Q: The target is a Campylobacter protein with a uracil-DNA glycosylase-like domain, and the binder is a nanobody.

Target: MIRSLYYLKAMGFNFVDTHTNHFEQVQNFQELKQLVSSCTLCQFSKTRKFSLMEPKIKNAKLLILDVFGQKSENESGILLNSKKGEKLKHYIYQILGLCDEDFYFSYLFKCFCNGKFDDFSLQSCLPFFWNELKLIQPAFLLCLGEYTFKSLGFKDYHILKGEVFAYKNFFIMPSYDLDFIEKNPSYEKNFIQDLKKIKGFL

Starting design: QVQLVESGGGLVQPGGSLRLSCVASGFTFDDYLQNWFRQAPGKEREFVAGVLTGRDRIYYADSVKGRFTVSRDDAKNTVYLQMNSLKPEDTGVYYCKRQEVDSLEILWGQGTQVTVSS

Structure prediction before any mutation:
Amino acid sequence: MIRSLYYLKAMGFNFVDTHTNHFEQVQNFQELKQLVSSCTLCQFSKTRKFSLMEPKIKNAKLLILDVFGQKSENESGILLNSKKGEKLKHYIYQILGLCDEDFYFSYLFKCFCNGKFDDFSLQSCLPFFWNELKLIQPAFLLCLGEYTFKSLGFKDYHILKGEVFAYKNFFIMPSYDLDFIEKNPSYEKNFIQDLKKIKGFL
Amino acid sequence: QVQLVESGGGLVQPGGSLRLSCVASGFTFDDYLQNWFRQAPGKEREFVAGVLTGRDRIYYADSVKGRFTVSRDDAKNTVYLQMNSLKPEDTGVYYCKRQEVDSLEILWGQGTQVTVSS
Repeated sequence: MIRSLYYLKAMGFNFVDTHTNHFEQVQNFQELKQLVSSCTLCQFSKTRKFSLMEPKIKNAKLLILDVFGQKSENESGILLNSKKGEKLKHYIYQILGLCDEDFYFSYLFKCFCNGKFDDFSLQSCLPFFWNELKLIQPAFLLCLGEYTFKSLGFKDYHILKGEVFAYKNFFIMPSYDLDFIEKNPSYEKNFIQDLKKIKGFL
Repeated sequence: QVQLVESGGGLVQPGGSLRLSCVASGFTFDDYLQNWFRQAPGKEREFVAGVLTGRDRIYYADSVKGRFTVSRDDAKNTVYLQMNSLKPEDTGVYYCKRQEVDSLEILWGQGTQVTVSS
């Protein structure tokens, strides 16, 4: 019982008491990586094989945010090791001319959820993203799909999709999620046009 | 309320120059992003250049780097786009867009036509 309460305090329950404590205490990427890998705040921690986070800090100008990982990523523990992930990399390499060290990839949900997530899981996991953002300090944040944009507290996705905004110390653009593009291939050119906008802001 | 008005468009021969102005009237904030976009008929709107005033950062699309220059005059609430070495592919309606930093409110101007042809 005492070890469980101590563990829950270490994982973030103190932030409820003070509103700032645990997430402002993350000092470096290695510490954040450890917190993510040992997290048990929601039920998906019990069924994940691996936590899904970049293995190292990057000096990346571009941060790309998607919602949740694929089954193959959960099996391998390697981000973007999936059909969807390889397609994303293809766009980034071909359209933006970037290499792997030029972008940092993040999921809102660090644990495989098989597309079955809720507000509790989001609120438990979202602080890890805010810490990634703080540590990486990208020039540009690309939000893939409506859920990423709304989860960060933004509204009006349908009006704002494809628009570049200055927010805090970086730019943001909401764009299409890749599952939508797969189901609606005619929108691929719109997604490519969105990506081309990023080059001007890097 | 803030309004943006573009001016300075026109017809010019290839290799010529134009200076566009985007005048903001009404209340303005000191920290904003103002971008220039252009749109040719039947094409999608594309980013050209912009300025983030709080950090004095200026951004250019690759297609205009070295030819276009953004500047501003804060006393007149005006952002300029100096366009040199103009090409036929620079033809289009040029819009200015302003966004206060940390706000998701977007303001667009009405546009000014730029035509580059012999």

How does it sit?

A: All structures and binding outcomes here are computer predictions, not measurements. Numbering is sequential along each chain, not by an antibody scheme.

The nanobody covers the target's surface around F165, A166 and F171. In CDR3, Q99 and D102 hydrogen-bond to the target's backbone, while L104 and I106 lie against target L160 and F165. Binder L33, L52 and Y59 gather around target F171. Salt bridges join binder R45 and K97 to target E163, and binder D62 to target K199.

Q: Taking that as the baseline, does the mutant Q34N, L52N, V101F retain, exceed or fall short of its binding?

A: It is predicted to fall far short, with no reliable pose. CDR2's L52 touches target F171, and polar asparagine probably suits that ring poorly. Phenylalanine may also crowd target A166, where CDR3's V101 rests. CDR1's Q34 has no steady contact. These effects cannot be separated.

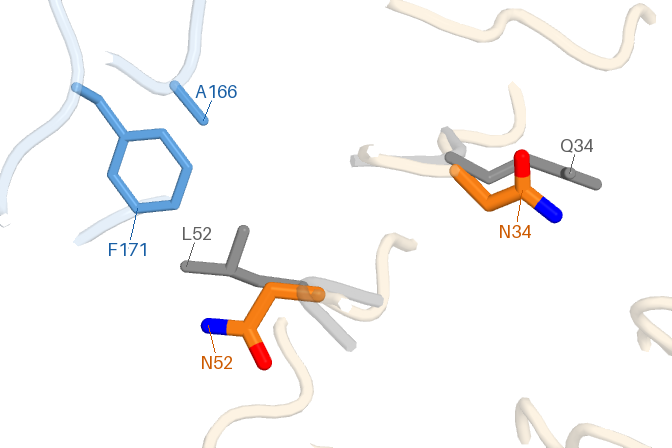
L52N and Q34N on the baseline pose near target A166 and F171, with old side chains gray, new ones orange and target residues blue. Here and below, any dashes link polar atoms that lie close in one sampled model; only those that persist from model to model count as bonds in the text.

Q: Is Y59L with K97I better, worse or the same?

A: Much worse in the prediction, which finds no convincing placement. Leucine removes the CDR2 ring lying against target F171, G200 and F201. Isoleucine cannot form K97's salt bridge to target E163 or its hydrogen bond to the V164 backbone. Either loss could matter.

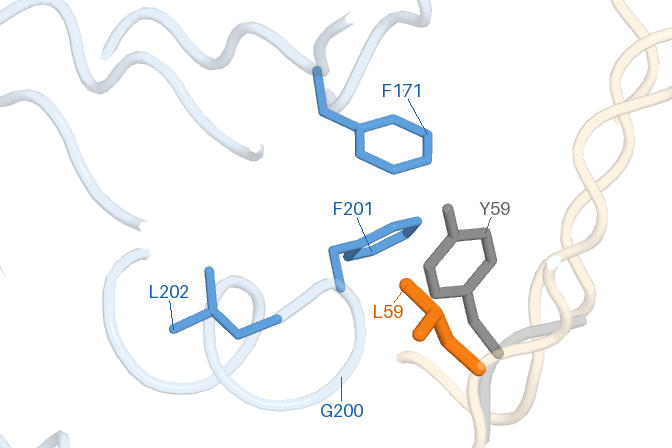
Y59L on the baseline pose, beside target F171, G200 and F201.

Q: Do Y59F, Q99E and D102E give better affinity?

A: No, predicted affinity is far poorer, and the pose is uncertain. These conservative-looking replacements remove Y59's hydroxyl, turn Q99's amide into an acid and lengthen D102. The latter two may upset hydrogen bonds to the target's backbone at A166 and K168.

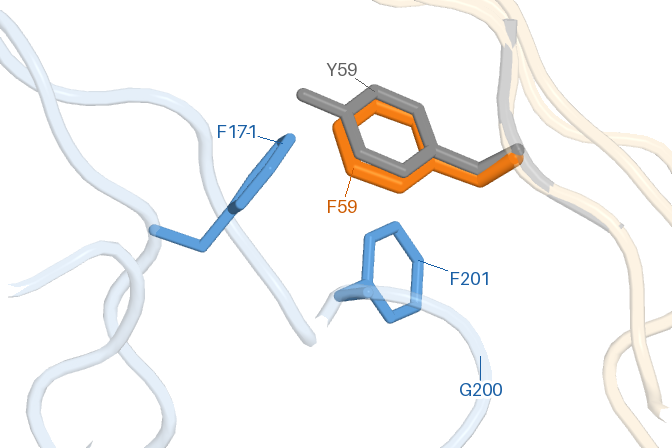
Y59F on the baseline pose, with target F171, G200 and F201.

Q: How does L52W with I58L compare?

A: It exceeds the baseline's predicted binding and takes its place. Where leucine reaches only target F171, tryptophan spreads across A166, K168, N169, F170 and F171. That broad ring is the likelier contributor, since neighbouring position 58 has no steady contact before or after, though neither replacement appears alone.

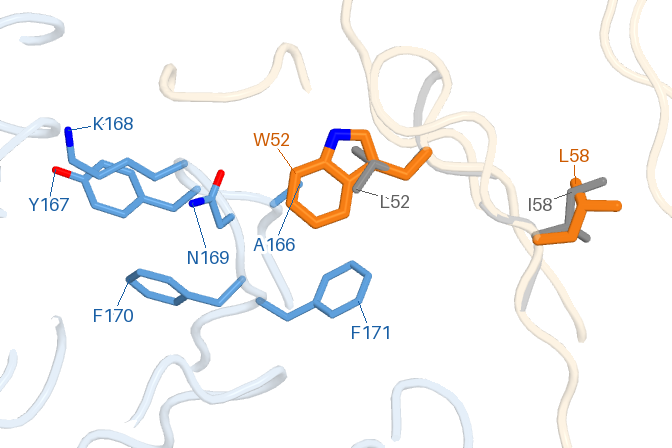
L52W and I58L, with the old binder laid onto the new pose, near target A166 to F171.

Q: Is the R55N, Y59I, V101M mutant better, worse or the same?

A: Far worse, as modelled, with no dependable pose. In CDR2, R55 hydrogen-bonds to target N169 and the K168 backbone, which shorter asparagine may not reach. Isoleucine removes the ring against target F171 and F201, and methionine lengthens the side chain beside target A166.

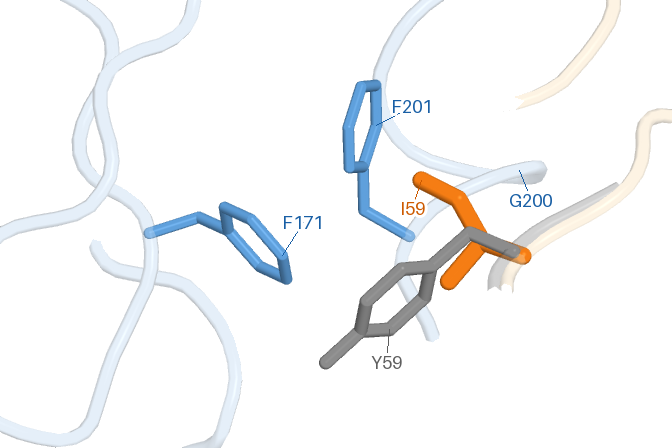
Y59I on the baseline pose, facing target F171, G200 and F201.

Q: Does W52V with R55Y improve affinity?

A: No, computed affinity drops sharply, and the binder finds no clear position. Valine is too small to cover tryptophan's patch on the target, and tyrosine lacks the flexible, charged tip that R55 offers target K168 and N169. CDR2 plausibly loses both holds together.

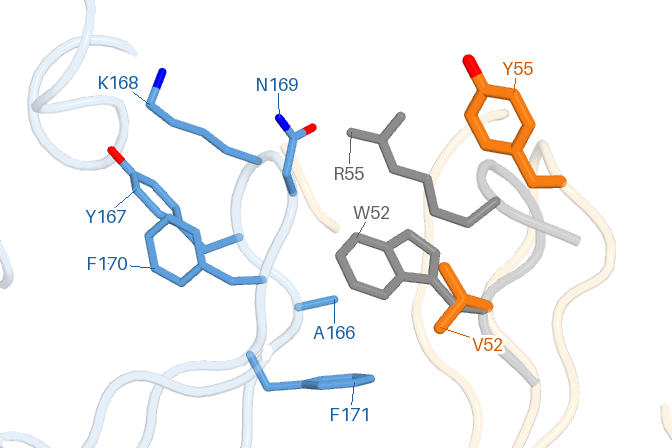
W52V and R55Y on the baseline pose, beside target A166 to F171.

Q: Does W52F, D102G, I106L retain, exceed or fall short of the baseline?

A: Predicted binding falls well short, without a trustworthy pose. Phenylalanine offers less surface than W52. Glycine may loosen CDR3 where D102 bonds to the target's A166 and K168 backbone and touches M11 and Y167. Leucine reshapes I106's contact with target E163 and F165.

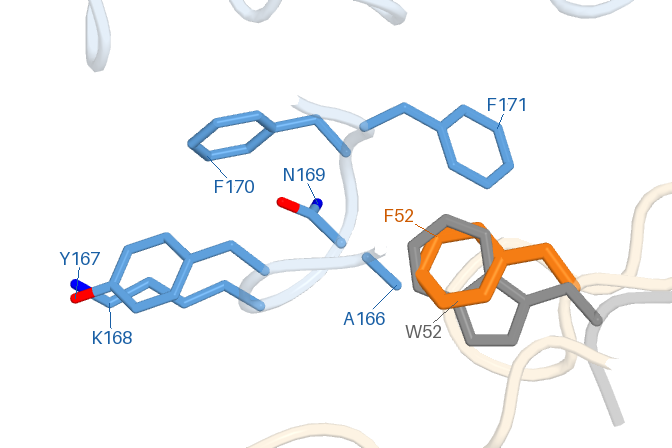
W52F beside target A166 to F171.

Q: Is F29Y, R55L, D102I better, worse or the same?

A: It is predicted to be much worse, and its placement is unresolved. CDR1's F29 makes no steady target contact. R55 and D102 both hydrogen-bond to the target's K168 backbone, so putting hydrocarbon side chains at both probably leaves that loop short of polar partners.

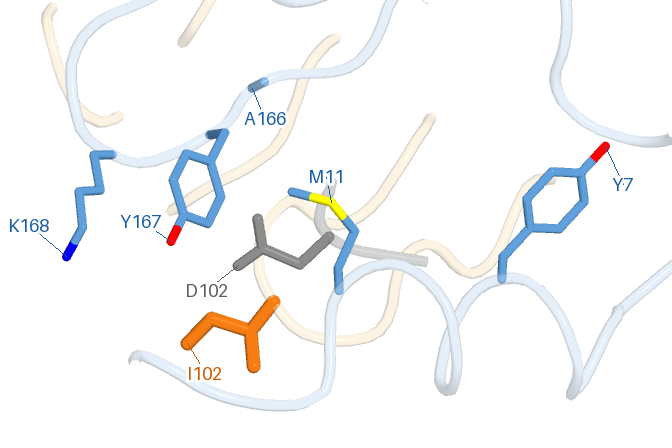
D102I near target M11, A166, Y167 and K168.

Q: Do Y59F, D102Y and L104Y raise affinity?

A: No, expected affinity is far lower, with no credible pose. L104 nestles among target F149, F154, L160 and F165, where tyrosine's rigid ring and hydroxyl may fit badly. Another bulky ring displaces the hydrogen-bonding D102. Y59F again has company, so the importance of its lost hydroxyl stays unknown.

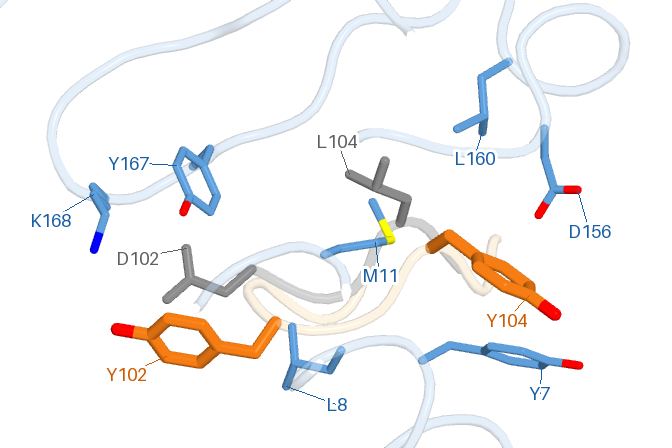
L104Y and D102Y near target M11, L160, Y167 and K168.

Q: Where does L33V with D102W stand?

A: It falls short of the baseline's predicted binding, and the pose shifts. In CDR1, valine keeps target F171 but loses A166. W102 meets target F13, abandoning aspartate's hydrogen bonds to A166 and K168. Binder N35, L104 and I106 also lose touch with target F201, L160 and E163, respectively. The large ring may be pulling CDR3 out of position.

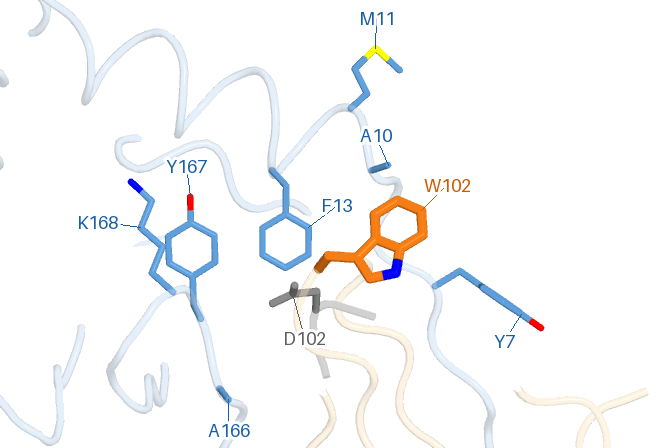
D102W with target F13, A166, Y167 and K168.

Q: Is the F29Y, L33Y, N35L mutant better, worse or the same?

A: Far worse by prediction, with no settled pose. All these replacements are in CDR1. Tyrosine may be too large for L33's place against target A166 and F171, while leucine alters N35's contact with target F201. Position 29 has no steady contact to explain an effect.

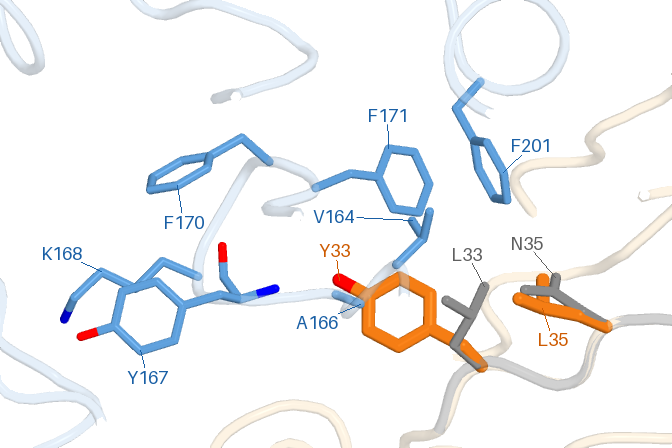
L33Y and N35L on the baseline pose, near target A166, F171 and F201.

Q: Does S103E with L104M give better affinity?

A: Yes, predicted affinity is better, and this becomes the baseline. Methionine keeps leucine's contacts with target F154, L160 and F165 but loses F149. Position 103 goes from grazing target Y7 to grazing F165. Flexible methionine may settle more comfortably, but the contacts don't explain the gain.

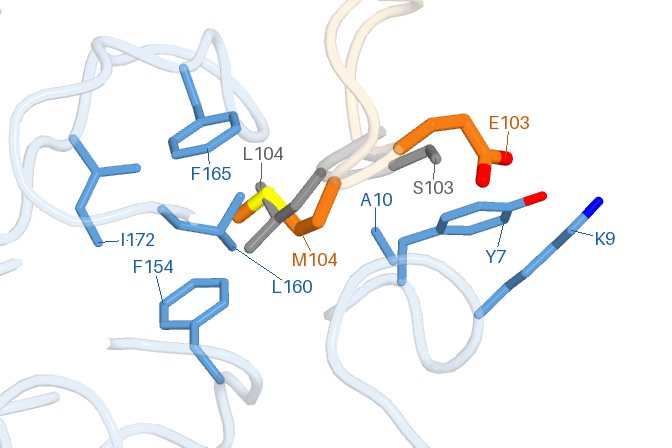
L104M and S103E near target Y7, F154, L160 and F165.

Q: Does D102N with M104R retain, exceed or fall short of that?

A: It falls far short in predicted binding. N102 preserves the hydrogen bonds to target A166 and K168, which points toward the other replacement. R104 leaves the target's hydrophobic patch for K155 and a salt bridge with D156, and binder I106 loses target F165. An exposed charge pair apparently cannot repay that lost packing.

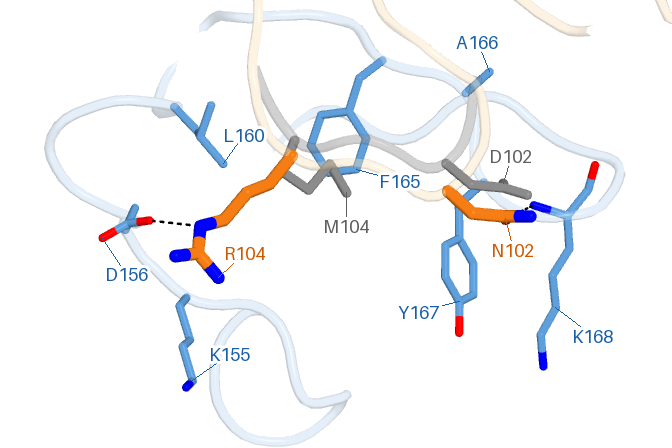
M104R and D102N with target K155, D156, L160, F165 and A166.

Q: Is L33V, N35Y, I106W better, worse or the same?

A: Better, as predicted, so it is the new baseline. Y35 touches target F171 as well as F201, perhaps using room freed by V33, which keeps F171 but loses A166. In CDR3, W106 gains target L160, keeps E163 and gives up F165. Binder V101 gains target Y167, while binder E44 loses target Q193 and K97 loses its hydrogen bond to target V164. Added aromatic surface may outweigh the losses, but the credit belongs to the set.

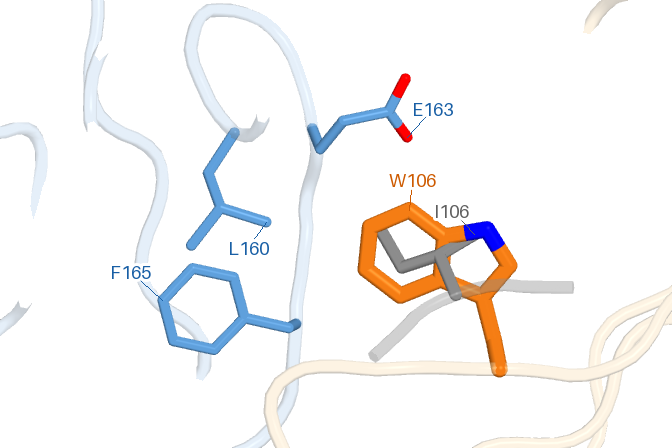
I106W beside target L160, E163 and F165.

Q: Do Y59W, D102L and M104L improve affinity?

A: No, modelled affinity is much poorer, and no firm pose emerges. Tryptophan may crowd target F171 and F201, and L102 cannot hydrogen-bond through its side chain near target K168. M104, against target F154, L160, F165 and Y167, reverts to a leucine that earlier baselines accommodate, so the other replacements are likelier causes.

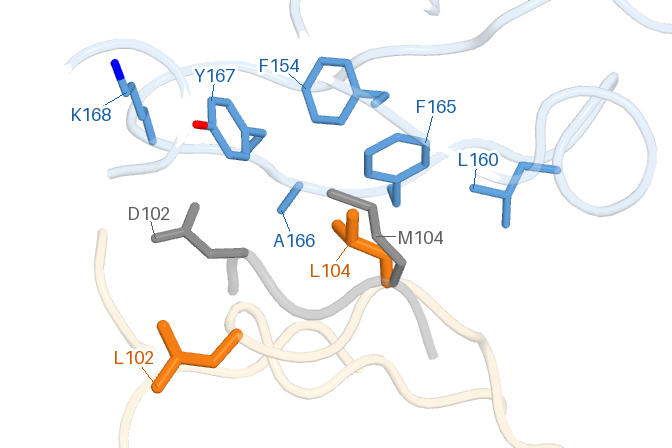
M104L and D102L near target F154, L160, F165, A166 and K168.

Q: Which design comes out best overall?

A: The one carrying L33V, N35Y, L52W, I58L, S103E, L104M and I106W. Its predicted binding is far better than the starting design's, and its modelled interface is confident.

Final design: QVQLVESGGGLVQPGGSLRLSCVASGFTFDDYVQYWFRQAPGKEREFVAGVWTGRDRLYYADSVKGRFTVSRDDAKNTVYLQMNSLKPEDTGVYYCKRQEVDEMEWLWGQGTQVTVSS

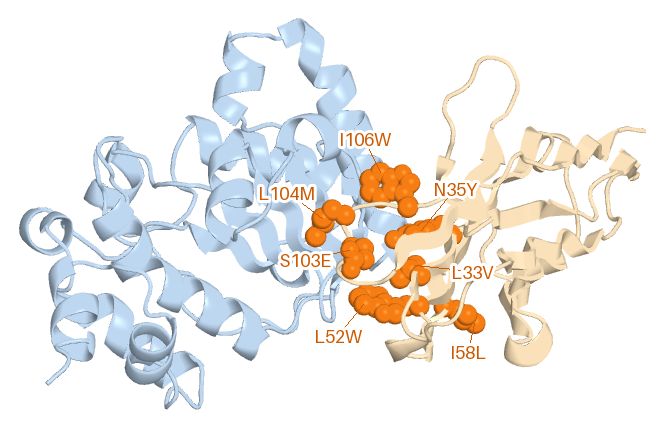
The final complex, target pale blue and binder pale orange, with side chains that differ from the start as orange spheres.

Q: What does this target want from a binder?

A: The predictions favor aromatic cover around target F171 and F201, supplied by binder Y35, W52 and Y59, with a compact V33 alongside. They favor a flexible hydrophobic side chain at binder 104 against target F154, L160 and F165, and tryptophan at 106 beside target L160 and E163.

Polar contacts complete the fit. Binder Q99 and a short polar residue at 102, preferably aspartate, hydrogen-bond to the target's backbone at A166 and K168. Binder K97 and D62 pair with target E163 and K199, and R55 rests by target N169.

The predictions argue against shrinking W52, replacing Y59 or R55, putting bulky or nonpolar residues at 102, and placing arginine or tyrosine at 104. Every mutant combines replacements, so these preferences are inferred from combinations, and none is established alone.